Designing a minibinder against Immunity protein 30

Our target is Immunity protein 30. The site we are looking at is built mostly from helices, with a broad spread of hydrophobic side chains and some polar and charged ones among them.

Here is the target sequence: MRLIFSIMTEENEKTKETAVITAMAKFLSEIWFVDDFRDHPEYLSEIFETILLTEMGNDQDLRIRMINSIRTSKMLAETLGSFSDMEINNACRKIMNA

And here is the starting binder, 90 residues long: SNHVLTPEEFKKVAIFIFENLMEIAKFLVKNSDNEELKREVKELEKASKKKIEALKNAKDPLMETFFVEQVLKLIVKAPKLLRRIIKSMQ

In silico complex, binder last:
Amino acid sequence: MRLIFSIMTEENEKTKETAVITAMAKFLSEIWFVDDFRDHPEYLSEIFETILLTEMGNDQDLRIRMINSIRTSKMLAETLGSFSDMEINNACRKIMNA
Amino acid sequence: SNHVLTPEEFKKVAIFIFENLMEIAKFLVKNSDNEELKREVKELEKASKKKIEALKNAKDPLMETFFVEQVLKLIVKAPKLLRRIIKSMQ
Repeated sequence: MRLIFSIMTEENEKTKETAVITAMAKFLSEIWFVDDFRDHPEYLSEIFETILLTEMGNDQDLRIRMINSIRTSKMLAETLGSFSDMEINNACRKIMNA
Repeated sequence: SNHVLTPEEFKKVAIFIFENLMEIAKFLVKNSDNEELKREVKELEKASKKKIEALKNAKDPLMETFFVEQVLKLIVKAPKLLRRIIKSMQ
């Protein structure tokens, strides 16, 4: 099993792995720099506040799903955000140009 | 403590986020009078179920990466979809 985030440590050992790592690097670059995933949990929180002010916000299953979405998106954004923008960009460029 | 996600954990996380967001969209759109938006949500669920099942069963790293990419793109665009659904309920 391979660690997706380990590609930022420059572990490019196989041709097939290189193609996968390159696709992930392009994807991470797009999500992080173009789509602002760093702020995604806050965008969800703002939307969910609107829902919570309605009678729909009393539905237990809906509340659980909103919590799950925010907490998990925050964990993912924090994991990616533990690297600087320059580190992410340099890793992506290095992988794409290898 | 700092936790580095394994590839399998990352896949599970992406699927989990998307499935919860999809169920939220489905719940909300039932309260909308916009039939075209209801159809869009239904078609999105159908298409994404195929991708998620393929991801859960994928053994090929390239196909796995492709499906994860598709799921993450849907997650990123979810706030805009949810706002459209909420607006349609007005």

The binder meets the site mainly with two helices. Helix 1 runs across target residues such as L76, T72, R65 and M56, while helix 3 lies along the target's F27, H40 and I47. Every structure and outcome we discuss is a model's prediction, and none has been checked by experiment. Each round mutates the running best, initially the starting design, and is compared with it. Only improvements are carried forward.

We begin with F10W and E23S in helix 1, and the variant is predicted to bind much more weakly. Binder F10 originally rests on target M24 and L76, and binder E23 on target R65. One side chain grows and the other shrinks, but the variant has no reliable pose, so we cannot say which does the damage.

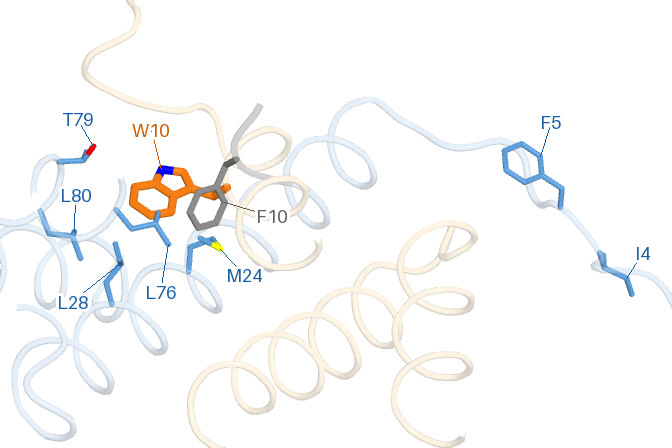
F10W near target M24, L76 and T79, with the old side chain in gray, the new one in orange and target residues in blue. Throughout, dashed lines are the polar contacts of just the one model drawn; only those that persist from model to model count as bonds in the text.

Round two combines F27D in helix 1 with I75V in helix 3, and is expected to reduce affinity. The binder's F27 ring covers target M56, D59 and L62. Aspartate gives up that cover and puts a negative charge near D59, which suggests repulsion. Meanwhile, binder position 75 trades a backbone hydrogen bond to target H40 for contact with target F37, and binder N20 loses its hydrogen bonds, so the cost may be shared.

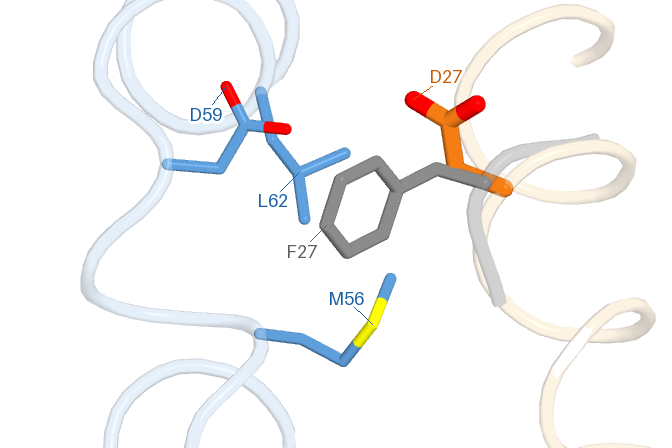
F27D beside target M56, D59 and L62.

With P7V in helix 1 and I86N in helix 3, the modelled interaction gets weaker. Binder position 7 only grazes the target in either form. At position 86, hydrophobic contact with target I51 gives way to a hydrogen bond with target T50. That may be a poor exchange, although the two mutations are not separated.

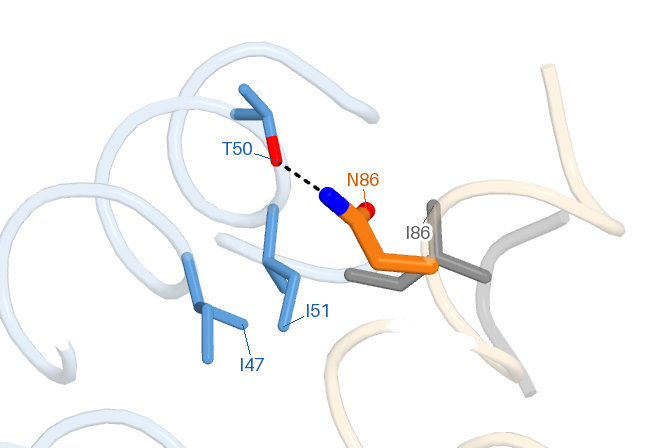
I86N with target I47, T50 and I51.

Round four pairs F10W with L62W, which is predicted to weaken binding. Binder L62, in helix 3, normally touches target V20, close to where binder F10 meets target M24. Two tryptophans may crowd this end of the interface, but the new pose is too uncertain to confirm it.

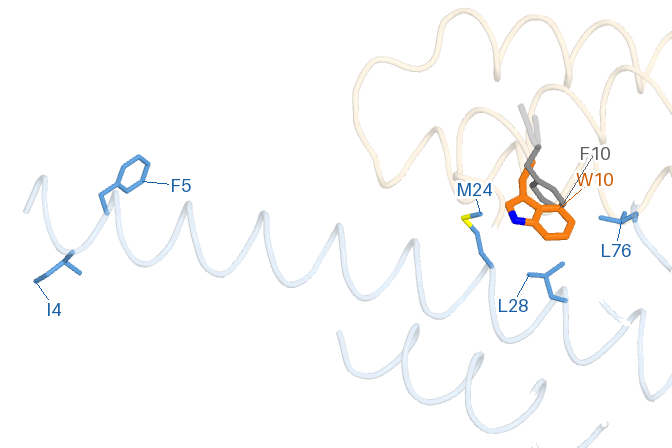
F10W among target F5, M24 and L76.

Next comes L28R alone, and this design is predicted to bind far more weakly. The leucine, in helix 1, lies against target I51 and M56. No dependable pose emerges with arginine. A reasonable inference is that this hydrophobic patch cannot accommodate a long, charged side chain.

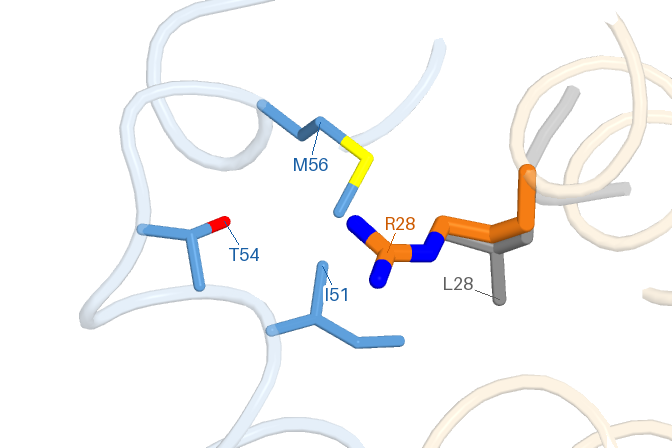
L28R near target I51, T54 and M56, with the variant laid onto the earlier design's pose.

Round six makes F10Q and F27Y, and the expected affinity drops sharply. Glutamine removes the ring that meets target M24 and L76, while tyrosine adds a hydroxyl to the ring facing target M56, D59 and L62. Both add polarity to largely hydrophobic contacts, a plausible cause, though we have no trustworthy pose to inspect.

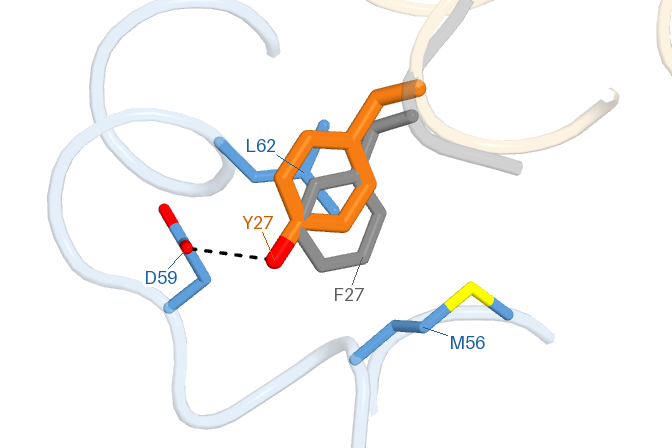
F27Y beside target M56, D59 and L62.

R83I, in helix 3, leaves predicted binding about the same. The arginine leans on target I47, and isoleucine touches both I47 and target Y43. Apparently a hydrocarbon surface is enough here, with no need for the charge. The running best keeps R83.

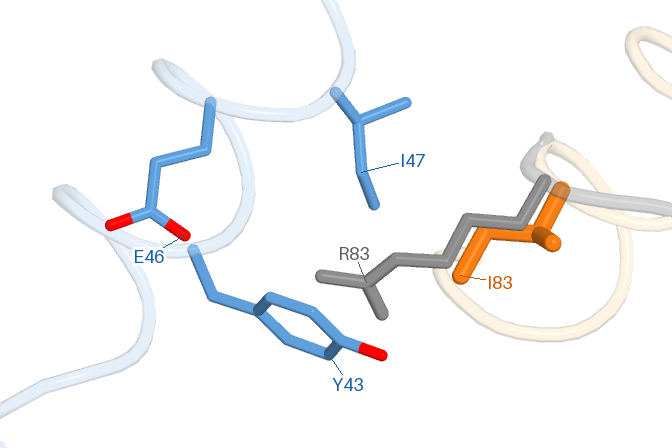
R83I with target Y43, E46 and I47.

In round eight, N20T is predicted to weaken binding. Binder N20, in helix 1, hydrogen-bonds to target R65 and N68. Threonine touches target R65 and M66 but makes neither bond, and the binder shifts on the site. Its shorter, branched side chain probably cannot reach the same partners.

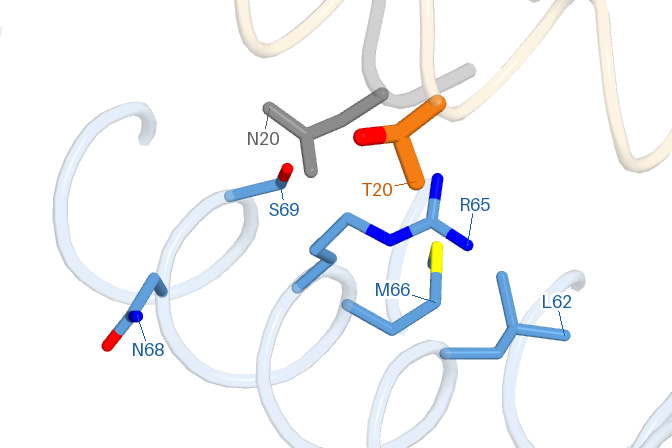
N20T among target R65, M66 and N68.

When we combine E35K and P79G, the modelled interaction gets much weaker. Binder E35, in helix 2, has no lasting contact with the target, whereas P79, in helix 3, sits against target H40 and Y43. Glycine removes that ring and loosens the backbone, making it the likelier cause. Still, the variant cannot be placed reliably, and the charge reversal may contribute.

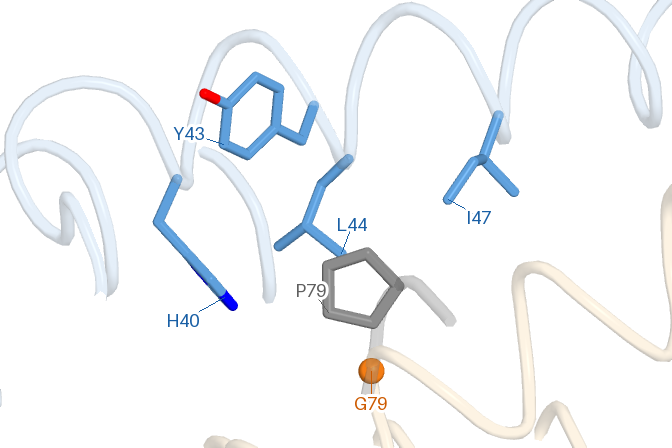
P79G near target H40 and Y43, with the variant laid onto the earlier design's pose.

Round ten tries N20Q, with essentially no change in expected affinity. Glutamine lets go of target R65 but keeps the hydrogen bond to target N68. Set beside the threonine result, this suggests that retaining one of the two bonds can be enough.

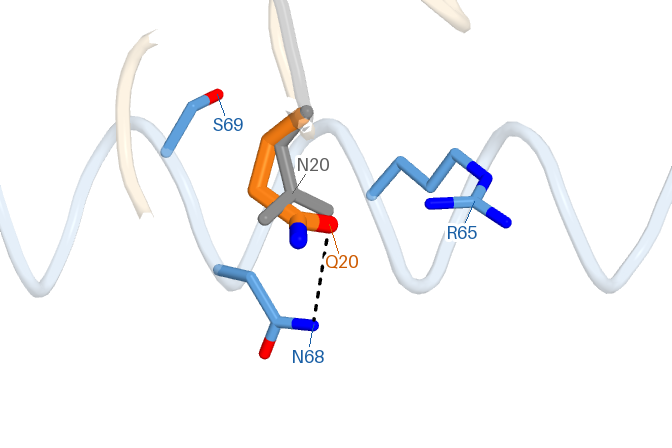
N20Q with target R65, N68 and S69.

H3Q, in the binder's opening loop, makes little difference to predicted binding. Histidine only brushes target T79, and glutamine finds no steady partner, so there seems little to lose or gain.

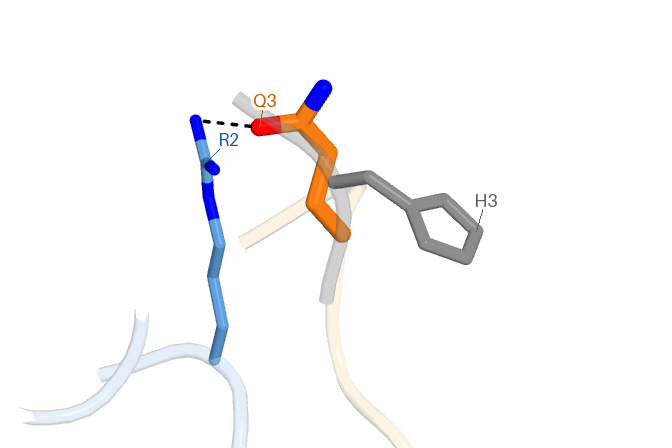
H3Q shown with target R2.

Round twelve introduces E23W in helix 1, and the design is predicted to bind more tightly. Glutamate touches only target R65, while tryptophan spreads over target D61, L62 and R65. The broad ring probably buries more surface, including the hydrocarbon part of the arginine, and removing a negative charge near D61 may also help. E23W is carried forward in the new running best.

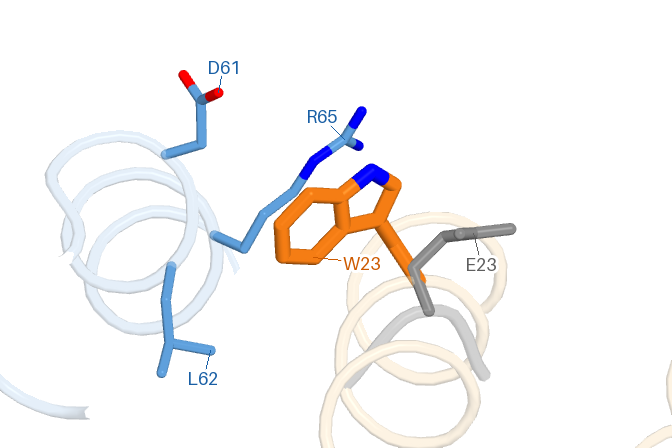
E23W against target D61, L62 and R65.

On that background, I86A leaves the modelled interaction about as strong as before. Alanine still reaches target I51 and also touches target T50, as the binder settles into a shifted pose. Bulk seems unnecessary at this position, but the running best stays as it is.

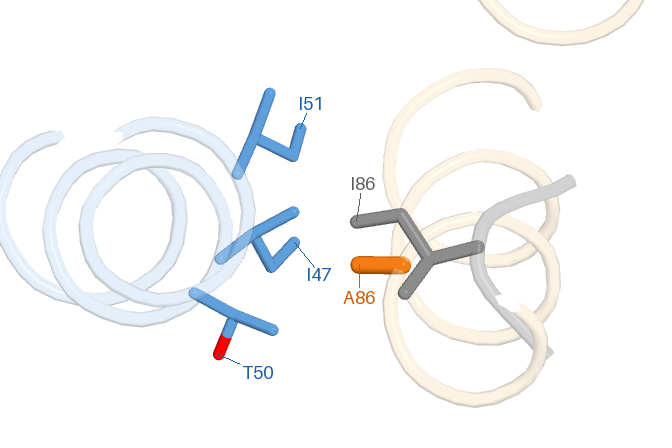
I86A with target I47, T50 and I51.

Round fourteen, I75T, is expected to reduce affinity. In the running best, binder I75 lies against target F37 and has a backbone hydrogen bond with target H40. Threonine loses both and merely skims H40. Perhaps the hydrophobic side chain holds this part of helix 3 where the bond can form.

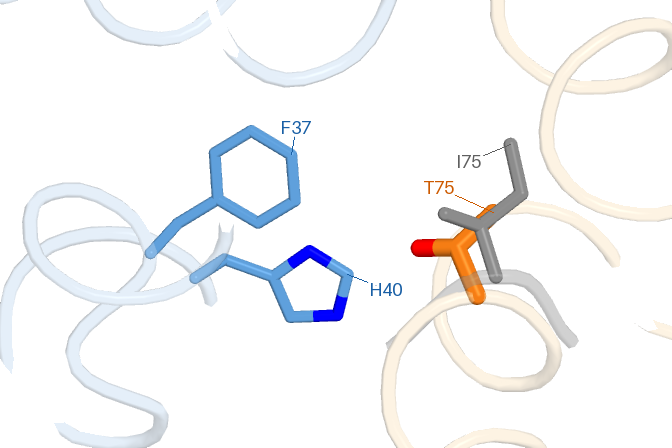
I75T beside target F37 and H40.

Together, L21R and L28F in helix 1 are predicted to weaken binding greatly. Binder L21 contacts target L44 and S69, and binder L28 contacts target I51 and M56. Burying a charge at the first position or forcing a ring into the second could each be costly, and without a credible pose we cannot choose between them.

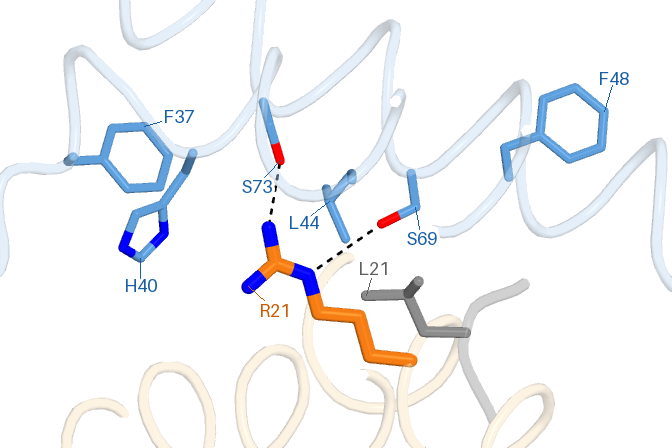
L21R among target L44, F48 and S69.

With E64D, in helix 3, the modelled interaction gets weaker. Neither side chain makes steady contact with the target, so direct contacts do not explain this. Elsewhere, binder V13 loses target T72 and binder I17 loses target L76. Aspartate is a poorer helix former than glutamate, so the effect may be indirect.

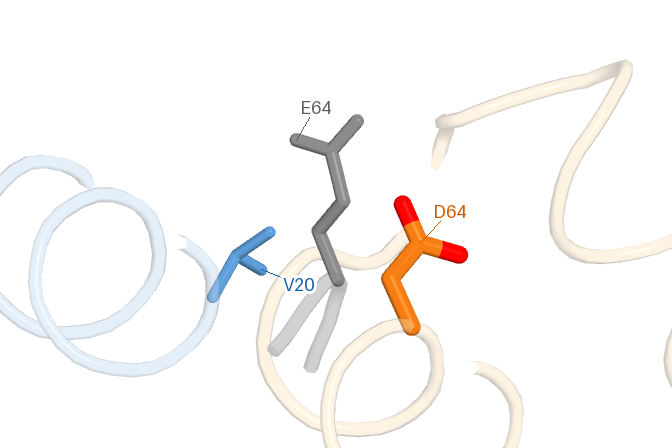
E64D with target V20, the old binder laid onto the new pose.

Round seventeen combines I17L and I86A, and is expected to enhance affinity. In helix 1, isoleucine 17 touches target T72 and L76, whereas leucine touches target S69, T72 and S73. Binder A86 keeps the contact with target I51, and binder L5 gains a backbone hydrogen bond to target T79. Since I86A alone is neutral, I17L probably drives the gain, perhaps by adjusting how helix 1 sits, though it may need its partner. Both mutations join the running best.

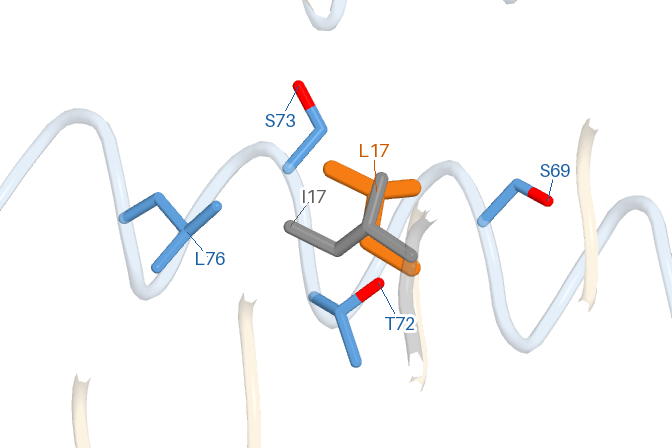
I17L among target S69, T72, S73 and L76.

L17T with M89Q is predicted to bind about equally well. Threonine 17 hydrogen-bonds to target T72 and touches target L76, which may make up for the leucine's contacts on this partly polar surface. In helix 3, glutamine 89 keeps the methionine's contact with target M56 but loses target T54. Binder N20 also loses its bond to target N68. Neither mutation is kept.

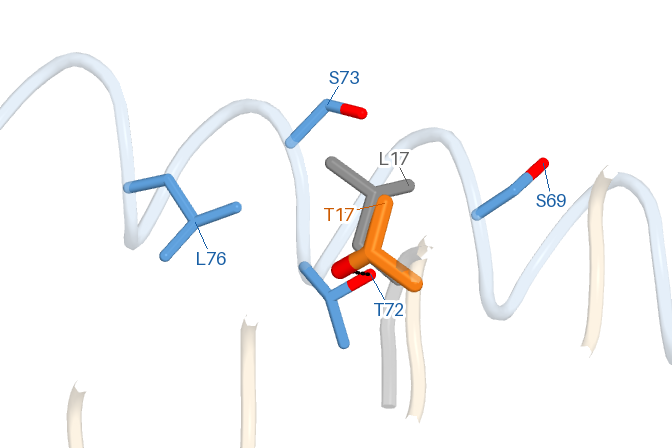
L17T among target S69, T72, S73 and L76.

Round nineteen makes F10L and E69L, and expected affinity hardly moves. Leucine 10 holds on to target L76 but loses the ring's contacts with target T79 and L80. In helix 3, leucine 69 keeps the glutamate's contact with target F27 and adds target M24. The changes may offset each other, and neither is adopted.

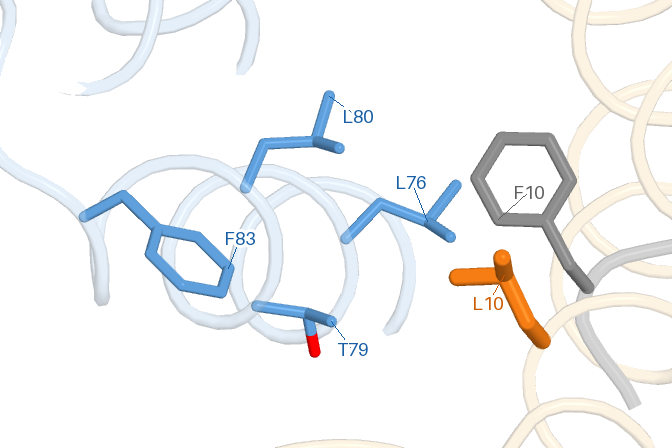
F10L near target L76, T79 and L80.

The best design overall therefore carries I17L, E23W and I86A, and is predicted to bind much more tightly than the start.

Its sequence is: SNHVLTPEEFKKVAIFLFENLMWIAKFLVKNSDNEELKREVKELEKASKKKIEALKNAKDPLMETFFVEQVLKLIVKAPKLLRRIAKSMQ

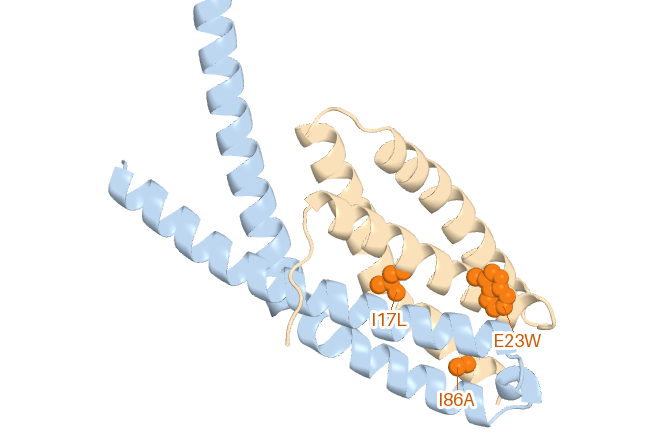
The whole final complex, with the target in pale blue, the binder in pale orange and the side chains that differ from the start as orange spheres.

So what does this target want from a binder? On helix 1, the predictions favor tryptophan at position 23 over target D61, L62 and R65, and an amide at 20 that can hydrogen-bond to target R65 or N68. They favor leucine at 17 against target T72, with threonine a possible substitute. Hydrophobic side chains at binder positions 10, 21, 27 and 28 also appear to carry the interface, although only 28 is changed on its own.

On helix 3, the predictions favor isoleucine at 75 beside target F37 and, less certainly, proline at 79 against target H40 and Y43. Alanine is enough at 86, and 83 can do without its charge. They argue against arginine at 28, threonine at 20 or 75, and aspartate at 64, even though that position has no steady target contact. From paired mutations, they also caution against arginine at 21, aspartate or tyrosine at 27, tryptophan or glutamine at 10, and glycine at 79.